The target is the chaperone modulatory protein CbpM from Amorphus, or possibly one domain of it. The site is a long, mostly helical surface that mixes hydrophobic and charged side chains, and the binder is a 78-residue minibinder.

Target sequence: MSYTEDQVVATVETLSVERLRRWVAEGWIIPATGEAVLTFTEIDVARVRLVCHLTDELDVGEEAVPVILSLLDQVHGLRGELKRLAGAIERQPETVRDAIRRELEPDRTG

Starting binder, the first running best: DKLTKREFLRFRRRTIEETERRLREAAADPSLSAAELINRMADILAEGQVAIIAAALAVIGGTNLKPVYEYARLRAQQ

Predicted structure:
């Protein structure tokens, strides 16, 4: 499901359109821009709720918000890179896949 | 209330130990292919890191960590 700017503001408590636009301008929220209007996914809405929580409830300094978002993005990015590696391994011949699996066994020393 | 520094360090240690246990269990599972194991490891590692980040935020200011975990949950579905 996708949301317009106004729908996000209506859904997220304490959010104003000015705050949302500021966070988009800062790069804290990155919506889709393939059409004449910004659209927000469920993930984007959850990220907006997270930023609201960091700023309003936890009183995290504004300079720390992008650091926290970057750390979470790095976790997901690394997870994604590992899943891409898994896909590449799956495309290999069975002999290569089996050799790799043996090397991943616990306590493999030789 | 906030998590104390000592409580955070204890939680971090337990989370690292649990992550290592889960990785060992997955690696020892003969039913998992190499690709399946790496996919499982990716999820196990990400879950441990999100938990540590959330606990660090609890030291700073809060006990309501639902927004961190909800965001992480949705990202993990991709």
């Amino acid at each position: 499901m996708s949301y317009t700017e106004d729908q996000v503001v209506a859904t997220v408590e304490t959010l104003s359109v000015e705050r949302l636009r500021r966070w988009v301008a800062e790069g804290w929220i990155i919506p889709a821009t393939g059409e004449a209007v910004l659209t927000f996914t469920e993930i984007d809405v959850a990220r907006v709720r997270l930023v609201c929580h960091l700023t309003d409830e936890l009183d995290v300094g504004e300079e720390a918000v992008p650091v926290i978002l970057s750390l979470l993005d790095q976790v997901h990015g690394l997870r994604g890179e590992l899943k891409r590696l898994a896909g590449a391994i799956e495309r290999q011949p069975e002999t290569v896949r089996d050799a790799i699996r043996r090397e991943l066994e616990p306590d493999r020393t030789g | 209330d906030k998590l104390t520094k000592r409580e955070f360090l204890r939680f971090r240690r337990r989370t690292i130990e649990e992550t290592e246990r889960r990785l060992r269990e997955a690696a020892a599972d003969p039913s998992l292919s190499a690709a399946e194991l790496i996919n499982r490891m990716a999820d196990i590692l990400a879950e441990g890191q999100v938990a540590i980040i959330a606990a660090a935020l609890a030291v700073i200011g809060g006990t309501n960590l639902k927004p961190v975990y909800e965001y992480a949950r949705l990202r993990a579905q991709q």

Every structure and binding outcome described here is computed rather than measured.

## Variant 1

Problem: Is predicted binding preserved, improved, or reduced following L37E/D43E?

Solution: Greatly reduced. In binder helix 2, Leu37 rests against target Arg101 and Leu104, while Asp43 forms salt bridges with target Arg79 and Lys83. Glu37 pairs with Arg101, but Glu43 finds no lasting partner. The new salt bridge probably cannot repay the lost ones and the lost hydrophobic surface, though the two substitutions cannot be judged separately.

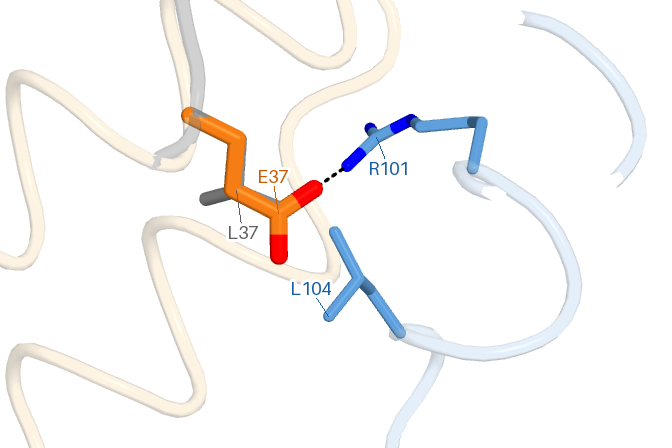
L37E beside target Arg101 and Leu104, with the old side chain gray, the new one orange and target residues blue. Dashes in these pictures mark polar contacts in a single prediction; the text counts only contacts that most of the models share.

## Variant 2

Problem: Does P67H/Y71E hurt predicted binding?

Solution: Yes, it hurts. In binder helix 3, His67 keeps proline's contacts with target Leu50 and His53. Binder Tyr71 lies against target Ile43, Ala46, Arg47, Leu50 and Leu72, and hydrogen-bonds to Arg47 and Asp73. Glu71 gains a salt bridge to Arg47, but gives up much of that packing and brings negative charge near Asp73, a likely cost.

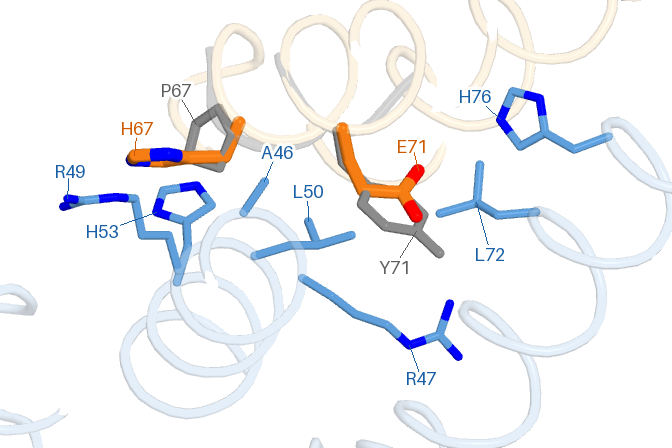
P67H/Y71E with target residues including Arg47, Leu50, His53 and Leu72.

## Variant 3

Problem: Only variants predicted to improve binding are worth making. Does A35W/I53Y/L57Y qualify?

Solution: It doesn't; predicted binding falls steeply. Along binder helix 2, Ala35 meets target Ala86 and Glu90, Ile53 meets target Leu71 and Leu72, and Leu57 meets target Leu54, Leu58 and Ile68. Large aromatic rings may overfill these spots, but the variant cannot be placed reliably on the target, so its contacts are unknown.

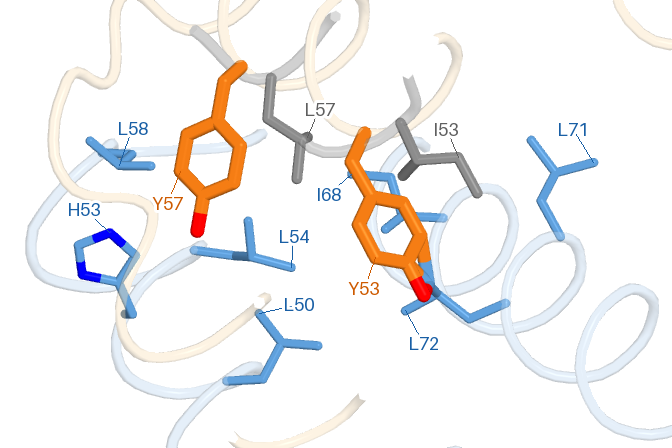
I53Y/L57Y with target residues including Leu54, Leu58, Ile68, Leu71 and Leu72.

## Variant 4

Problem: Should L32Y/A42F/I60N be avoided?

Solution: Yes, modelled binding drops sharply. Binder Tyr32 keeps the loop's backbone hydrogen bond to target Arg101, and Asn60 adds a bond to the backbone of target Leu58. Binder Ala42 nestles among target Arg79, Leu82 and Lys83, whereas Phe42 leaves Lys83 and reaches Val75 and Leu78. Nearby binder Asp43, Ala46 and Gln49 all lose contacts, suggesting that the ring pushes the helices apart.

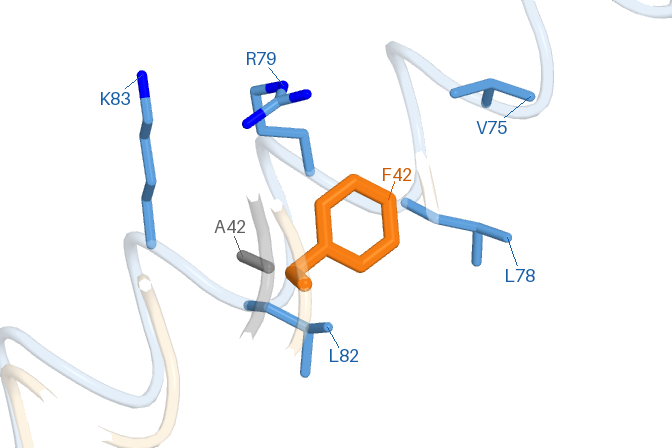
A42F with target Val75, Leu78, Arg79, Leu82 and Lys83.

## Variant 5

Problem: Does P67E/Y71N/A76E preserve, improve, or reduce computed binding?

Solution: It reduces it greatly. Binder Glu67 trades target His53 for Arg49, and Glu76 leans on target Arg79 without alanine's backbone hydrogen bond. Binder Asn71 only grazes the patch that tyrosine fills, plausibly the heaviest loss, although it is not tested alone.

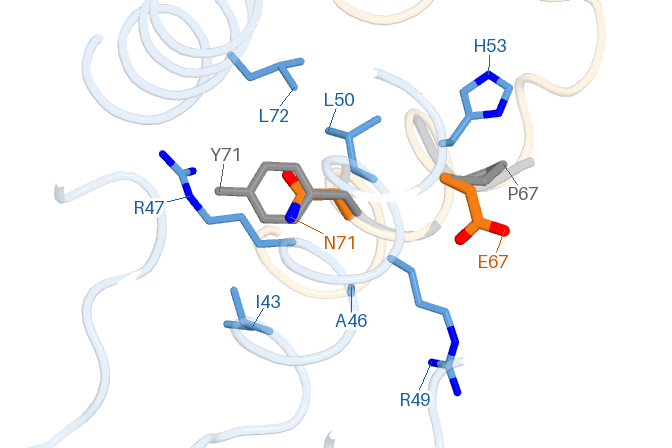
P67E/Y71N with target residues including Ile43, Arg47, Arg49 and Leu50.

## Variant 6

Problem: Is R24K/D29N/L45M expected to hurt binding?

Solution: No, predicted binding is essentially unchanged, and the start remains the running best. Binder positions 24 and 45 only brush target Pro106 and Leu82, respectively, before and after. Binder Asn29 keeps the backbone hydrogen bond to target Arg101. Conservative changes seem tolerated where side chains do little.

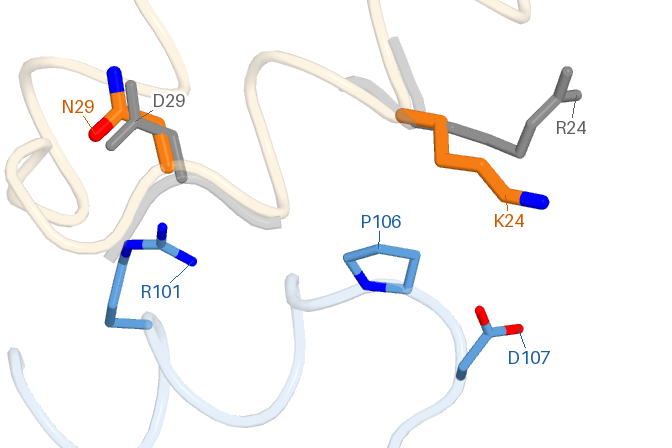
R24K/D29N with target Arg101, Pro106 and Asp107.

## Variant 7

Problem: The budget covers only improvements. Does A46V/G62L/Y71D qualify?

Solution: It doesn't; computed binding goes far down. In the running best, Ala46 touches target Arg79 and loop residue Gly62 skims target Leu58. No dependable arrangement emerges for the variant, so any reason is tentative: Asp71 is probably too short to replace tyrosine's packing and may repel target Asp73.

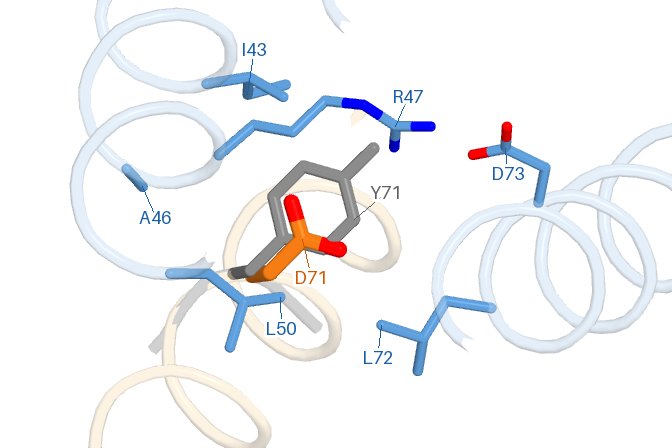
Y71D with target Ile43, Ala46, Arg47, Leu50, Leu72 and Asp73.

## Variant 8

Problem: Is A27L/D43Y one to avoid?

Solution: Yes, predicted binding drops. In binder helix 1, Leu27 retains alanine's contacts with target Arg101 and Pro106. Binder Tyr43 lies against target Arg79 but cannot form aspartate's salt bridges to Arg79 and Lys83. Contacts shift elsewhere too, yet the missing charge pairing is a reasonable suspect.

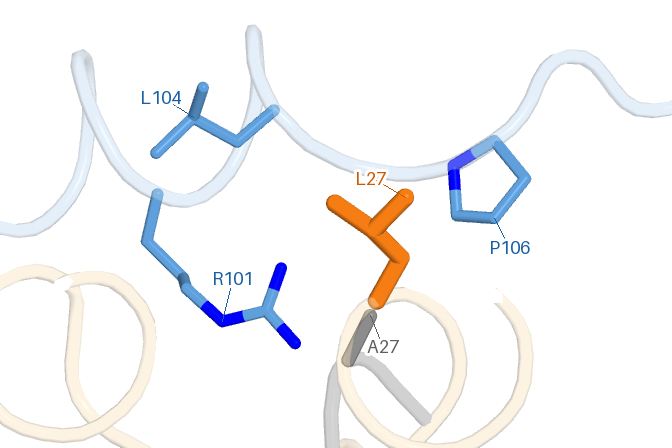
A27L with target Arg101, Leu104 and Pro106.

## Variant 9

Problem: After A34E/A42N/Y71K, is modelled binding preserved, improved, or reduced?

Solution: Reduced by a wide margin. Binder Ala34 normally fits against target Ile100 and Arg101, and Ala42 and Tyr71 also provide packing. The variant has no trustworthy bound structure. Polar groups may suit these spots poorly, and binder Lys71 could repel target Arg47.

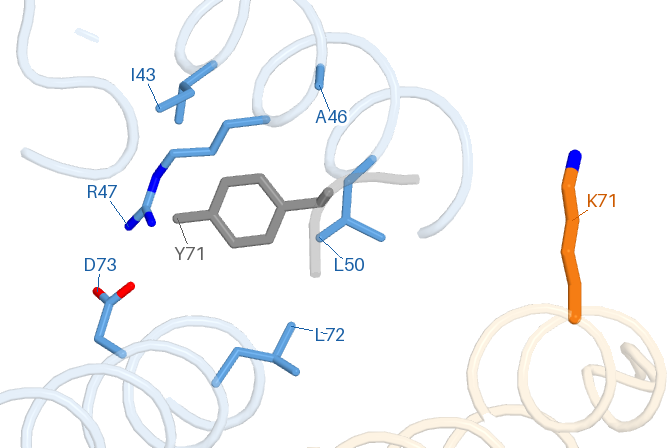
Y71K, laid onto the running best's pose, with target residues including Arg47, Leu50 and Asp73.

## Variant 10

Problem: Does I38F/V68M weaken predicted binding?

Solution: Yes, it does. Binder Ile38 contacts target Leu82, Ala86 and Leu104; Phe38 leaves Leu82 and reaches Leu85 and Ile89. Binder position 68 switches from target Leu50 to Leu72. Both side chains stay hydrophobic, so shape appears to matter as well.

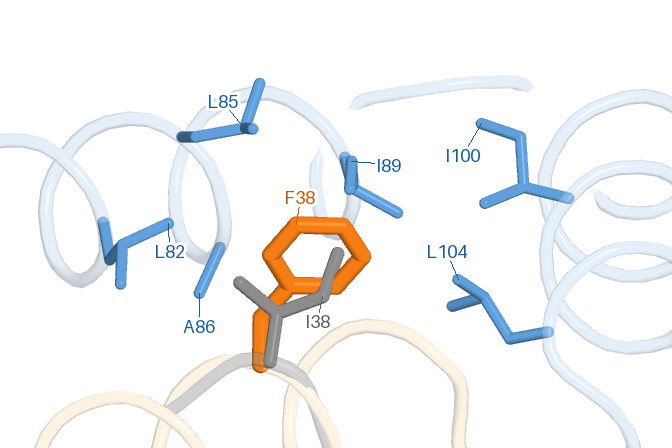
I38F with target Leu82, Leu85, Ala86, Ile89, Ile100 and Leu104.

## Variant 11

Problem: If only a gain in binding counts, does A42V/Y71H qualify?

Solution: It doesn't; expected binding is much weaker. Binder Val42 keeps alanine's partners, but binder Ile38 and Ala46 lose target Leu82 and Arg79, respectively, hinting at crowding. Binder His71 retains some packing but loses target Ile43 and Leu72 and tyrosine's hydrogen bonds. Either substitution could be responsible.

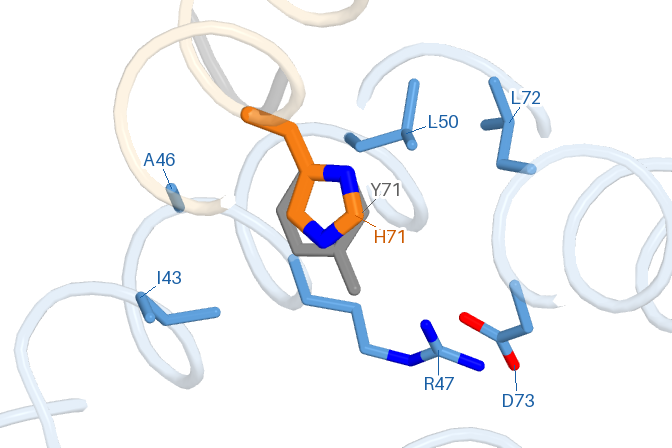
Y71H with target Ile43, Ala46, Arg47, Leu50, Leu72 and Asp73.

## Variant 12

Problem: Should a designer steer clear of A35L/L37F/N39D?

Solution: Yes, computed binding drops heavily. Binder Leu35 keeps alanine's partners, and Asp39 turns asparagine's hydrogen bond with target Lys83 into a salt bridge. However, binder Phe37 loses target Arg101, and binder Ala34 loses target Ile100. The added bulk may unseat this end of helix 2.

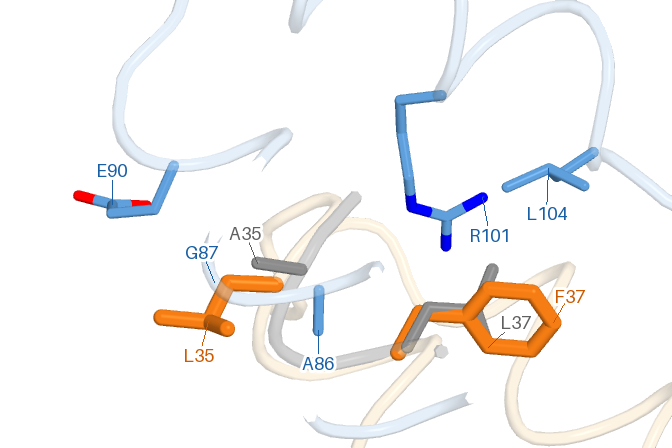
A35L/L37F with target Ala86, Gly87, Glu90, Arg101 and Leu104.

## Variant 13

Problem: Is predicted binding preserved, improved, or reduced with A28V/A42S/L57A?

Solution: Strongly reduced. In the running best, Ala28 touches target Pro106, Ala42 sits by target Leu82, and Leu57 covers target Leu54, Leu58 and Ile68. The variant's placement is too uncertain to reveal new contacts, but Ala57 would probably leave that hydrophobic patch underfilled, and Ser42 adds polarity to a close fit.

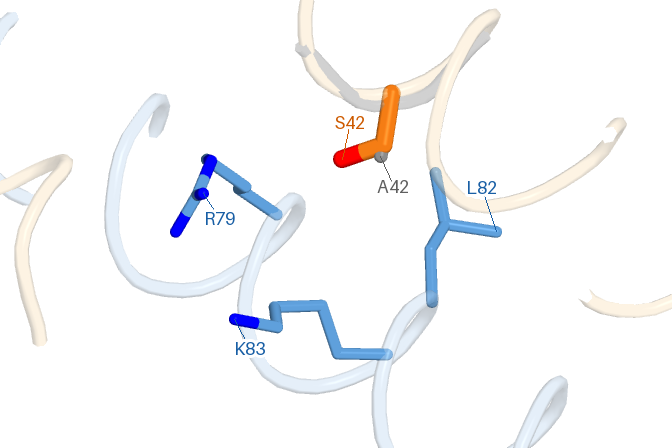
A42S with target Arg79, Leu82 and Lys83.

## Variant 14

Problem: Does P30R/T63G/A72S hurt modelled binding?

Solution: No, it helps, and this variant replaces the start as the running best. In binder helix 3, Ala72 has no stable partner, whereas Ser72 hydrogen-bonds to target His76. In the binder's loops, Gly63 now brushes target Leu58, and position 30 goes from grazing target Arg101 to sitting near the like charge of Arg108. The new hydrogen bond is a plausible source of the gain, but no variant isolates it.

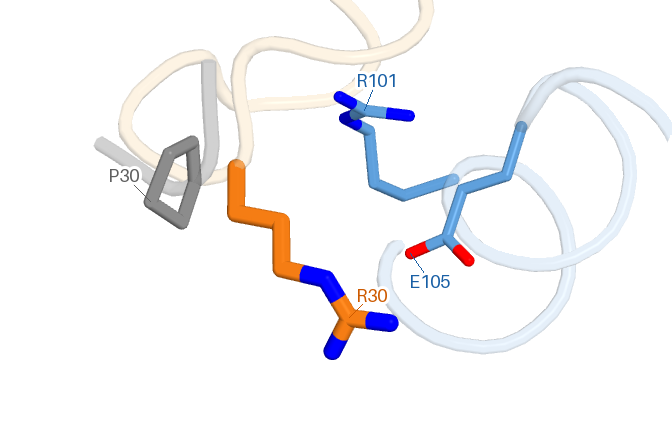
P30R with target Arg101 and Glu105.

## Variant 15

Problem: Does N39R/M41I qualify for a budget reserved for improvements?

Solution: It qualifies; predicted binding goes up, and both substitutions join the running best. Binder Asn39 by now only skims target Lys83 and Ala86. The longer Arg39 lies across Ala86 and forms a salt bridge with target Glu90, which may explain the gain. Neither Met41 nor Ile41 holds a target contact, though an effect within the binder remains possible.

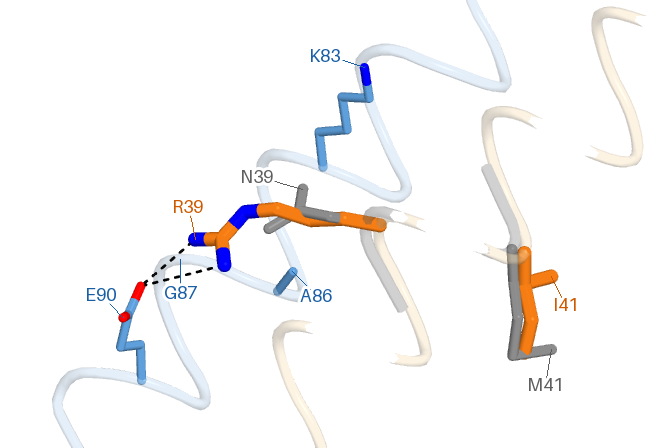
N39R/M41I with target Lys83, Ala86, Gly87 and Glu90.

## Variant 16

Problem: Should L3M/A28R be avoided?

Solution: Not necessarily; it is predicted to be about neutral, and it is not carried forward. Binder position 3 has no lasting contact either way. Binder Arg28 rests on target Pro106, which alanine now only grazes, but this peripheral contact seems to add little.

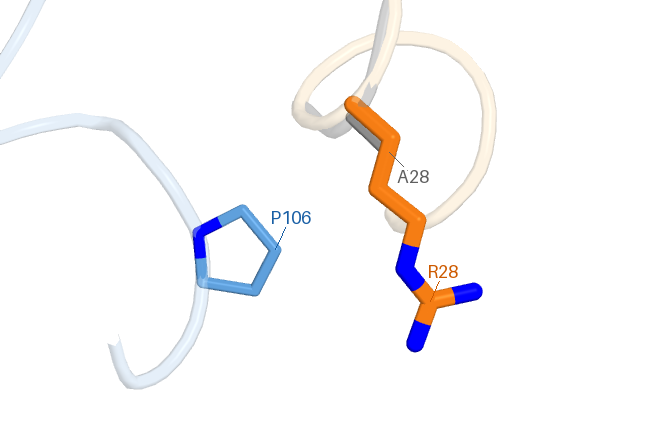
A28R with target Pro106.

## What this target wants

The best design overall is variant 15, which carries P30R/N39R/M41I/T63G/A72S. It is predicted to bind better than the start, with a confidently modelled interface.

Final sequence: DKLTKREFLRFRRRTIEETERRLREAAADRSLSAAELIRRIADILAEGQVAIIAAALAVIGGGNLKPVYEYSRLRAQQ

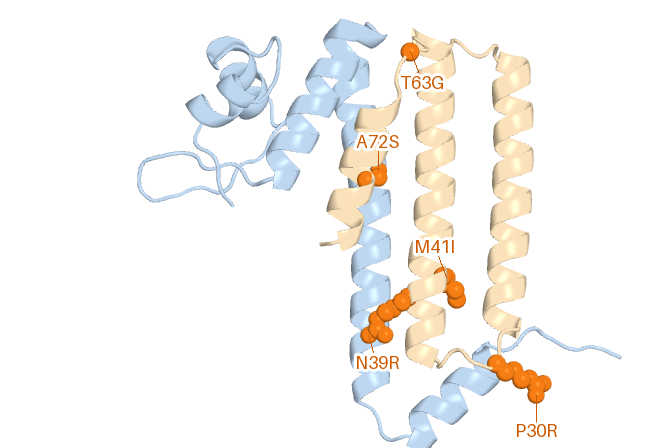
The whole final complex, with the target pale blue, the binder pale orange and side chains that differ from the start as orange spheres.

Because substitutions always come in groups, lessons about single positions are inferences. Along binder helix 2, the predictions favor small side chains at Ala34, Ala35, Ala42 and Ala46, and aliphatic ones at Leu37, Ile38, Ile53 and Leu57 against the target's hydrophobic patches. In helix 3 they favor Tyr71, which combines broad packing with hydrogen bonds to target Arg47 and Asp73; every variant that replaces it fares worse.

Around this core, the predictions favor polar side chains that reach a partner: binder Asp43 for target Lys83, binder Arg39 for target Glu90, and binder Ser72 for target His76. They disfavor adding bulk or polarity at the close-fitting alanines, swapping the aliphatic residues for aromatic rings, shrinking Leu57, and trading hydrophobic packing for a salt bridge.